Student: How does a nanobody hold on to a surface where greasy side chains lie among acids, amides and exposed backbone? That is the problem at this site on the stage 0 sporulation protein A homolog from Lachnospiraceae.

The target sequence: MHEIKSPFLILMEEQSYLAQSLESAFEKQNVKVKIVTIAEASSIVISEKPSGYLICTSPELLKKAVSVKVMVDQAIKNKTPVFIMGNIDELELLWETLPQQMVMDVFTRPITVGDMVDNVCTQMNDFYQLKKRTILAVDDSGIILRKIKALLEDTYQVVLANSGAMAIKYLTLNTPDLILLDYAMPIVDGSQIMQMLREDPEFHHIPIIFLTGKNDAETVKNVMSLKPDGYLLKSMNPQKLHAAIDDFFASRGK

The starting nanobody, numbered sequentially rather than by an antibody scheme: QVQLVESGGGLVQPGGSLRLSCVASGFTGPINRANWFRQAPGKEREFVAGVRVFFDITYYADSVKGRFTVSRDDAKNTVYLQMNSLKPEDTGVYYCKRKDIGSLEYLWGQGTQVTVSS

The predicted pose of the binder on its target:
Amino acid sequence: MHEIKSPFLILMEEQSYLAQSLESAFEKQNVKVKIVTIAEASSIVISEKPSGYLICTSPELLKKAVSVKVMVDQAIKNKTPVFIMGNIDELELLWETLPQQMVMDVFTRPITVGDMVDNVCTQMNDFYQLKKRTILAVDDSGIILRKIKALLEDTYQVVLANSGAMAIKYLTLNTPDLILLDYAMPIVDGSQIMQMLREDPEFHHIPIIFLTGKNDAETVKNVMSLKPDGYLLKSMNPQKLHAAIDDFFASRGK
Amino acid sequence: QVQLVESGGGLVQPGGSLRLSCVASGFTGPINRANWFRQAPGKEREFVAGVRVFFDITYYADSVKGRFTVSRDDAKNTVYLQMNSLKPEDTGVYYCKRKDIGSLEYLWGQGTQVTVSS
Repeated sequence: MHEIKSPFLILMEEQSYLAQSLESAFEKQNVKVKIVTIAEASSIVISEKPSGYLICTSPELLKKAVSVKVMVDQAIKNKTPVFIMGNIDELELLWETLPQQMVMDVFTRPITVGDMVDNVCTQMNDFYQLKKRTILAVDDSGIILRKIKALLEDTYQVVLANSGAMAIKYLTLNTPDLILLDYAMPIVDGSQIMQMLREDPEFHHIPIIFLTGKNDAETVKNVMSLKPDGYLLKSMNPQKLHAAIDDFFASRGK
Repeated sequence: QVQLVESGGGLVQPGGSLRLSCVASGFTGPINRANWFRQAPGKEREFVAGVRVFFDITYYADSVKGRFTVSRDDAKNTVYLQMNSLKPEDTGVYYCKRKDIGSLEYLWGQGTQVTVSS
């Protein structure tokens, strides 16, 4: 729900009877859409990042095929899915300017609007699932790990490690986008793991947020002396914990 | 009308390598997405590896991560699975499941046998 606040843009250079059908079909999928021209889309891209594009071909759009290619180039730079719908003649002309492998998919009319929108939404959901940021959660408690996974897996790929050794083994083959690291663990504690990661040129850039069960001033002081990327309490309200992680990623995506 | 043909399977010793190919016959659009699956005797078909061509996003089952690599040659309309450090557990029939741009449906190949045995 929160992940798709950016609009999905439907690009039409000509008025089309399909506009209402498209809006209705996307609304049924809980996708917020805006029907725009190329010029309107350019203004929106400056102020906000669209979640995706559906380009509807027409004779007027083909007159602006170079502008369409520029927009698609920008969408690719922003890792934004682009779909195209049109009749075969219009699509063949568009390919003279825009290589079809630059877009995620193409739909040739005639096609049922509902089927096309279902397909677009399925591919968008799958793409954003595959693009999901990965969180490595490290904690010696299986109960805590399962709670963390249940809380975060709707938005993130969550990988669990119940020891420092398991975490290191994962890191030899993978690079997560964030490590949630229990501070107090037996044998090899969180501070030792962080020191090892910070000393390794391959891993020293991976963000680390400490989780702690203790909220006393001495614990906070000790954790913060390690200069982590963040610090969270295991006892915090689950929705606030999720929000803190969301905010962390949002601030770094700038 | 379009058919997928896998090739490159065979018998190999543990630690060996194979490269599988998945080629579409007939007229198709460019590749949208390709997945490799495998099925060992008496077991269910399982996902192995895949690619979404948009942004070249590759993804792998944990059991093959670091050993297998998906790649493609768009000019030849071909998807590859490079399999290194093969184990007896990798034995099975490998299938390509693929969707091309402009197609609404995925296609399956007939499969190619991979046997890892000393």

Tutor: It has to cover the nonpolar patches while finding partners for the polar groups it buries. Every structure and effect we discuss is a model's prediction, plausible but untested by experiment.

Student: Take the binder's Lys99→Arg. This CDR3 lysine forms a salt bridge with the target's Asp105.

Tutor: The mutant is strongly disfavored by the calculation, and no reliable pose emerges. The charge is unchanged, so the difficulty may be arginine's longer reach and broader tip. We keep the starting design as the incumbent, the best so far.

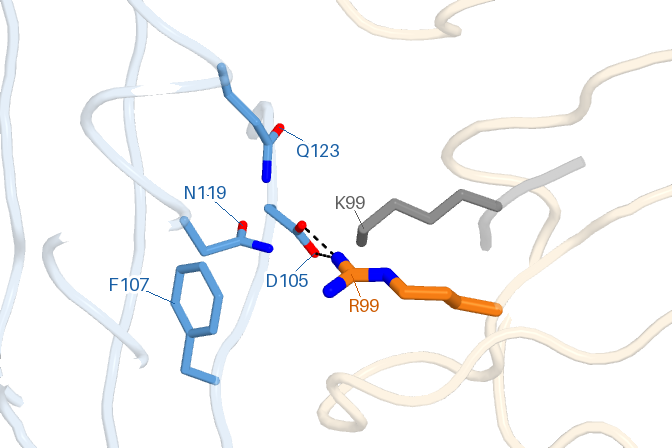
Lys99→Arg near the target's Asp105 and Gln123, with the old side chain gray, the new one orange and target residues blue. Throughout, dashed lines are the polar contacts of just the one model drawn; some don't hold up in repeat predictions, and the text doesn't count them.

Student: What about Phe54→Tyr/Phe55→Leu in CDR2? Phe54 lies against the target's Thr80, Pro81, Met102, Val103, Met104 and Phe127, and Phe55 against Ile76, Lys79 and Phe127.

Tutor: The pair is predicted to improve binding and becomes the incumbent. Tyr54 keeps the old contacts, adds Ile76 and hydrogen-bonds to the backbone of Thr80. Leu55 holds Lys79 and Phe127 but gives up Ile76. Elsewhere, the binder's Leu104 reaches the target's Asn119, while its Lys65 loses a hydrogen bond to Asn174. Tyrosine plausibly suits a greasy hollow edged with backbone, though neither mutation can take the credit alone.

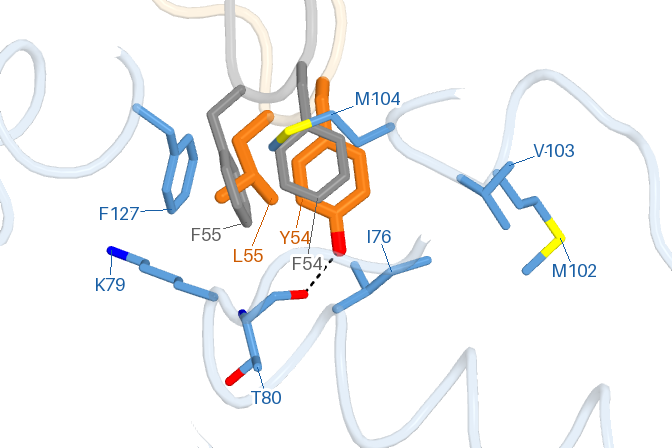
Phe54→Tyr/Phe55→Leu among target residues including Ile76, Lys79, Thr80, Met104 and Phe127.

Student: And Asn32→Glu/Arg52→Gln? Asn32, in CDR1, hydrogen-bonds to the backbone of the target's Met104. Arg52, in CDR2, rests on Met104 and pairs with Asp126.

Tutor: Together they are predicted to destabilize the complex severely, leaving no trustworthy arrangement. They add a negative charge and remove a positive one near the target's Asp105 and Asp126, which could be repulsive. Their separate shares are unknown.

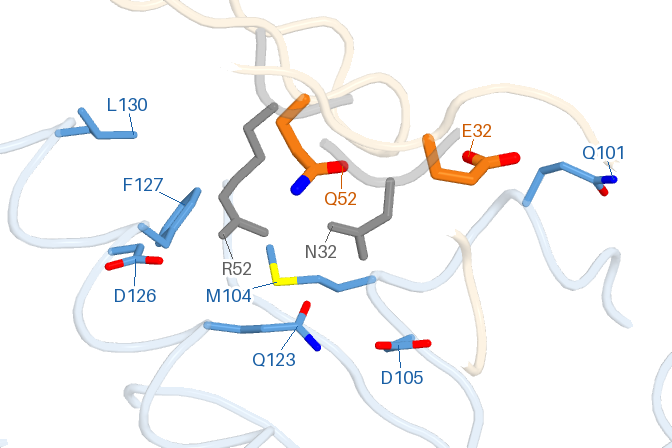
Asn32→Glu/Arg52→Gln with the target's Met104, Asp105, Gln123, Asp126 and Phe127.

Student: How does Lys99→Arg fare now that Tyr54 and Leu55 are present? The lysine still pairs with the target's Asp105.

Tutor: It is again predicted to impair binding greatly. This time there is a pose, and Arg99 retains the salt bridge. However, the binder's Gly102 trades its backbone hydrogen bond to Asp105 for one to the backbone of Thr108. The binder's Arg52 loses its bridge to Asp126, and its Val53 meets Gln101. I infer that accommodating arginine disturbs the neighboring interactions.

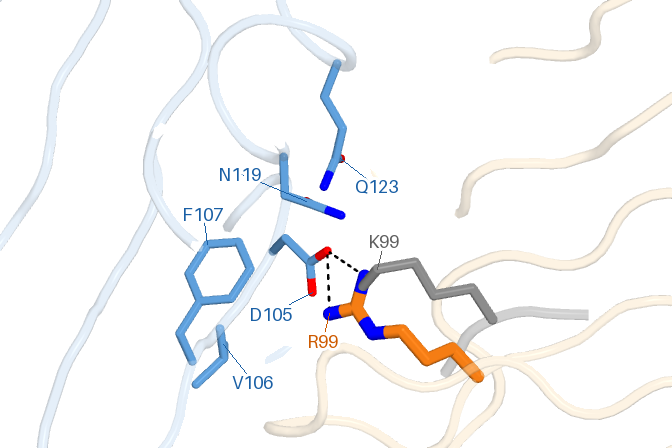
Lys99→Arg beside the target's Asp105, Val106, Phe107, Asn119 and Gln123.

Student: Consider Asn32→Tyr, at the binder residue that bonds to the target's Met104 backbone.

Tutor: The calculation heavily disfavors it and cannot place the nanobody with confidence. A short amide can reach a backbone group in tight quarters, whereas a ring probably crowds the spot and carries its hydroxyl too far.

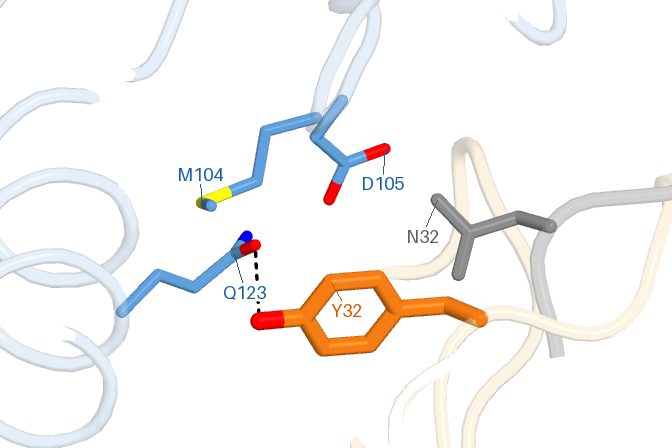
Asn32→Tyr next to the target's Met104, Asp105 and Gln123.

Student: What of Asn32→Asp/Leu55→His? Asn32 has that same backbone bond, and Leu55 touches the target's Lys79 and Phe127.

Tutor: A large loss of predicted stability follows, with no dependable pose. Aspartate has asparagine's shape but cannot donate a hydrogen bond, and histidine makes a greasy contact more polar. Either could contribute.

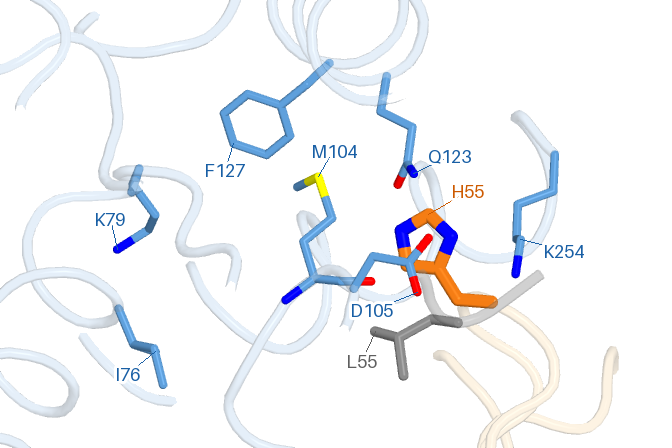
Leu55→His, with target residues including Ile76, Lys79 and Phe127.

Student: In CDR3, the binder's Leu104 leans on the target's Phe107, Ile111 and Asn119. What does Leu104→Gln do?

Tutor: It is predicted to impair binding sharply, and the docking becomes uncertain. A flexible polar side chain may suit these largely nonpolar surroundings poorly, or it may alter the loop's shape. That need not mean leucine's own contacts are essential.

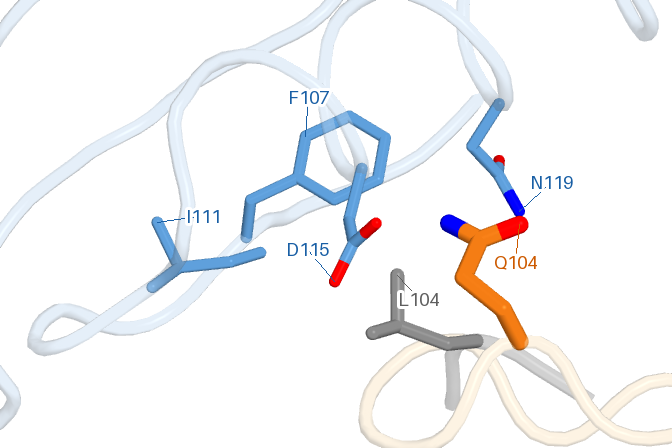
Leu104→Gln laid onto the earlier design's pose, near the target's Phe107, Ile111, Asp115 and Asn119.

Student: Then there is Tyr54→Ser/Gly102→Ala. Tyr54 fills the hollow around the target's Thr80, Pro81 and Met104, and the binder's Gly102 bonds through its backbone to Asp105.

Tutor: This mutant is strongly disfavored and has no convincing pose. Serine keeps a hydroxyl but lacks the ring that fills the space and positions it. Alanine adds a methyl where the loop may need glycine's freedom. We cannot tell which matters more.

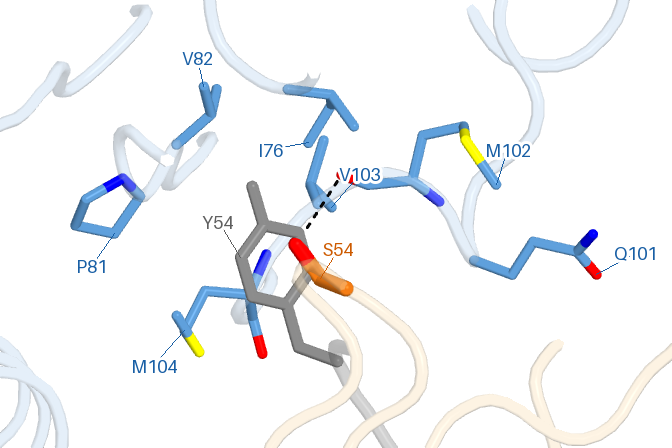
Tyr54→Ser with target residues including Ile76, Pro81, Met102, Val103 and Met104.

Student: What happens with Ser103→Thr? This binder serine only grazes the target's Asp105.

Tutor: It is predicted to destabilize the complex, plainly though less drastically. Thr103 just brushes Val106 and Phe107. The binder's Gly102 again switches its hydrogen bond from Asp105 to the Thr108 backbone, and Arg52 loses its bridge to Asp126. Threonine's branch may redirect the loop, which would let a residue with little contact affect its neighbors.

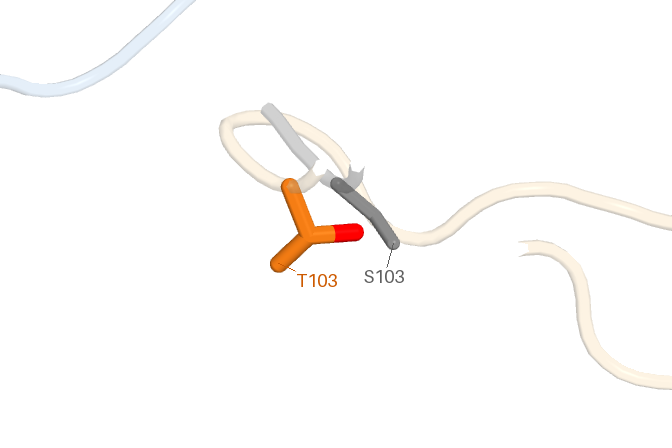
Ser103→Thr, with no target residue close enough to be drawn.

Student: And Leu104→Pro, replacing the binder leucine that contacts the target's Phe107, Ile111 and Asn119?

Tutor: The calculation favors it, so Pro104 joins the incumbent. Proline makes no lasting contact with the target, although the binder's Ile101 gains packing against Asp105. The contacts hardly explain the result. Perhaps proline's restricted backbone steadies CDR3 in a useful shape, which glutamine could not do.

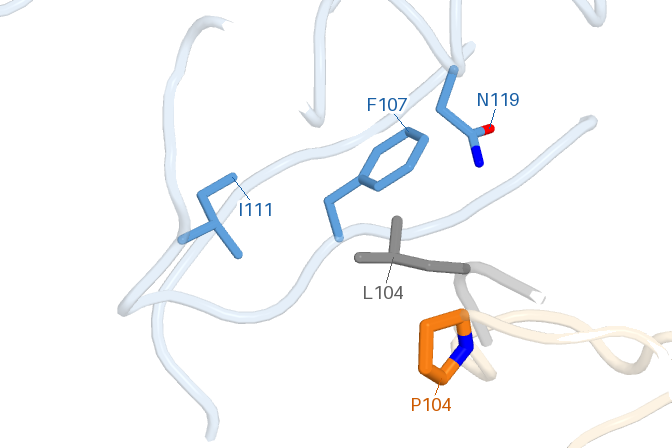
Leu104→Pro near the target's Phe107, Ile111 and Asn119.

Student: Back in CDR2, the binder's Ile57 sits on the target's Phe127. How about Ile57→Asp?

Tutor: Predicted binding is greatly impaired, and the nanobody shifts. Asp57 scarcely reaches Lys79. The binder's Ile31, Asn32 and Arg33 find new hydrogen bonds to Gln101, Val103 and Met104, respectively. Meanwhile Asn32 loses its bond to Gln123, Arg33 its salt bridge to Asp126, and Arg52 its contact with Met104. A carboxylate is probably a poor cover for an aromatic ring, and the new bonds do not appear to compensate.

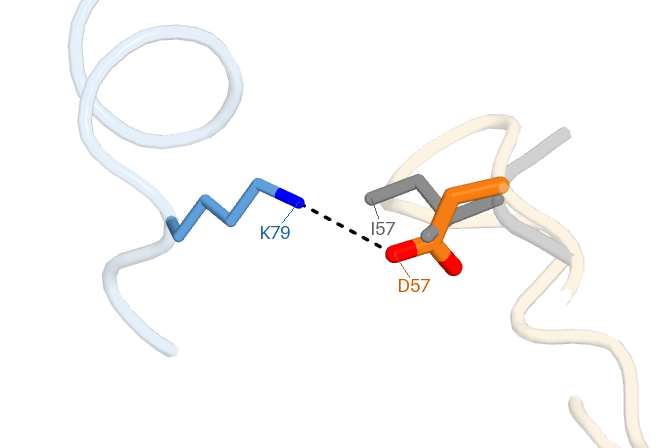
Ile57→Asp and the target's Lys79, with the old binder laid onto the new pose.

Student: What does Asn32→Asp do alone? In the incumbent, this asparagine hydrogen-bonds to the target's Met104 backbone and to Gln123.

Tutor: By itself it is predicted to destabilize the complex substantially, with no credible pose. The size is nearly identical, so the likely causes are the missing donor and a negative charge near the target's Asp105. Taken with the tyrosine result, this suggests a need for something small and neutral that can donate a hydrogen bond.

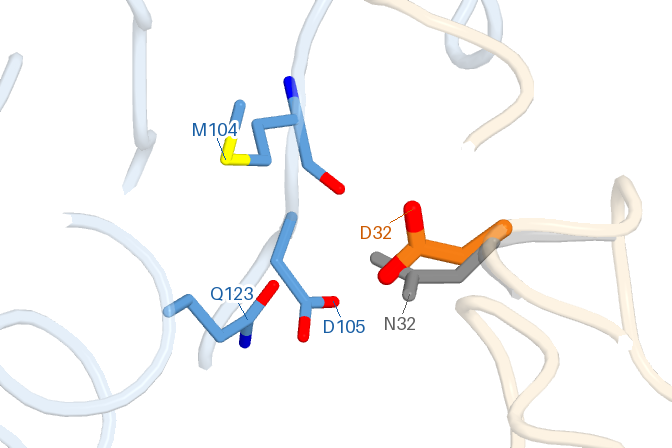
Asn32→Asp laid onto the earlier design's pose, beside the target's Met104, Asp105 and Gln123.

Student: The binder's Ile101 lies against the target's Asp105 and Val106. What about Ile101→Asp?

Tutor: That is heavily disfavored, and the model settles on no clear placement. It would remove nonpolar cover from Val106 and put one carboxylate beside another, a likely source of repulsion.

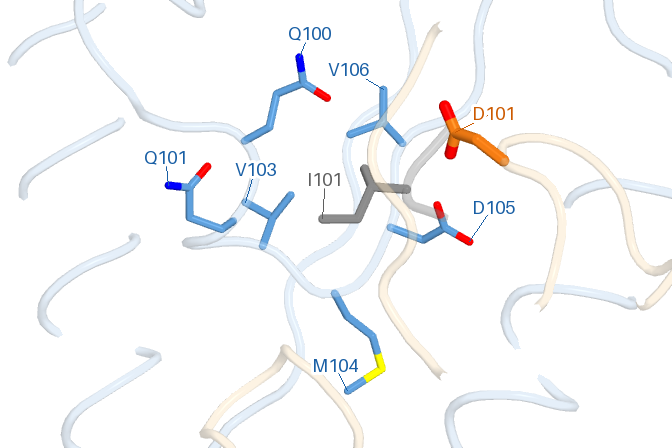
Ile101→Asp laid onto the earlier design's pose, with target residues including Gln100, Asp105 and Val106.

Student: Take Arg52→Phe. The binder's arginine contacts the target's Met104 and Phe127, hydrogen-bonds to Gln123 and forms a salt bridge with Asp126.

Tutor: This mutation is predicted to stabilize the complex and is carried into the incumbent. Phe52 gives up the polar bonds and nestles against Met104, Asp126 and Phe127. The binder's Arg33 now packs against Asp126 too, while Tyr54 gains contact with Phe127 and loses it with Met102. A flat ring probably suits the methionine and phenylalanine without the cost of burying a charge, and Arg33 remains to pair with the acid.

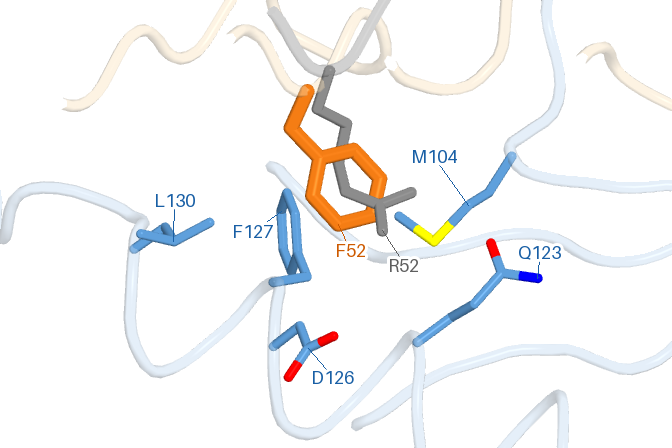
Arg52→Phe among the target's Met104, Gln123, Asp126, Phe127 and Leu130.

Student: And Phe52→Val/Gly102→Leu? Phe52 covers the target's Met104, Asp126 and Phe127, and the binder's Gly102 still bonds to Asp105.

Tutor: The calculation strongly disfavors the pair and yields no reliable pose. Valine may be too short to span that patch, and leucine may crowd the loop. Gly102 is never changed alone, so its importance remains an inference.

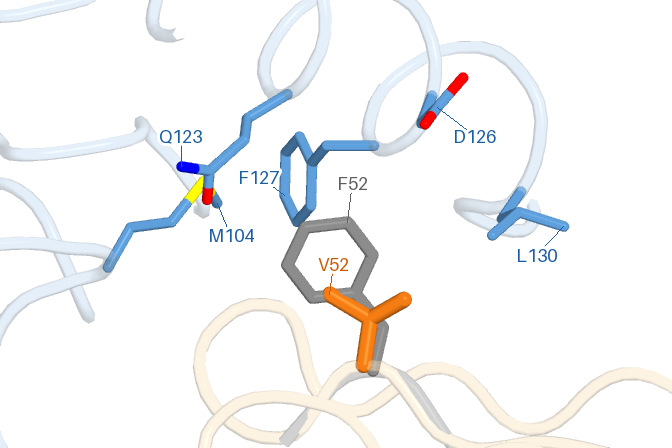
Phe52→Val laid onto the earlier design's pose, near the target's Met104, Asp126 and Phe127.

Student: Which design comes out best overall?

Tutor: The one carrying Arg52→Phe/Phe54→Tyr/Phe55→Leu/Leu104→Pro. It is predicted to bind far better than the starting nanobody, and its interface is modelled with confidence.

Its sequence: QVQLVESGGGLVQPGGSLRLSCVASGFTGPINRANWFRQAPGKEREFVAGVFVYLDITYYADSVKGRFTVSRDDAKNTVYLQMNSLKPEDTGVYYCKRKDIGSPEYLWGQGTQVTVSS

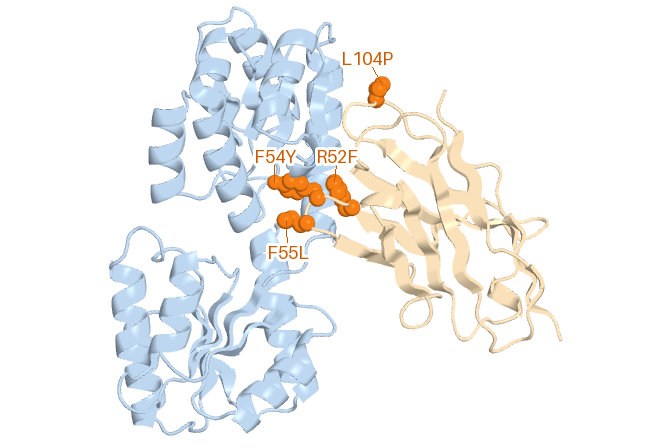
The whole final complex, with the target pale blue, the binder pale orange and side chains that differ from the start as orange spheres.

Student: So what does this target want from a binder?

Tutor: The predictions favor nonpolar cover from CDR2 around the target's Met104 and Phe127. That means an aromatic ring at binder position 52 and hydrophobic side chains at 55 and 57. Tyrosine at 54, favored together with Leu55, fills the hollow and reaches the Thr80 backbone. The binder's Tyr59 extends the cover to Leu130.

The favored polar partners are precise: the binder's Asn32 for the Met104 backbone and Gln123, Arg33 for Asp126, and Lys99 and the Gly102 backbone for Asp105. In CDR3, the calculation also prefers nonpolar Ile101 over the target's Val106, serine at 103 and proline at 104.

It disfavors acids at binder positions 32, 57 and 101, a bulky ring at 32, arginine at 99, threonine at 103 and glutamine at 104. Shrinking the rings at 52 or 54 and enlarging Gly102 also look risky, although those mutations appear only in combination.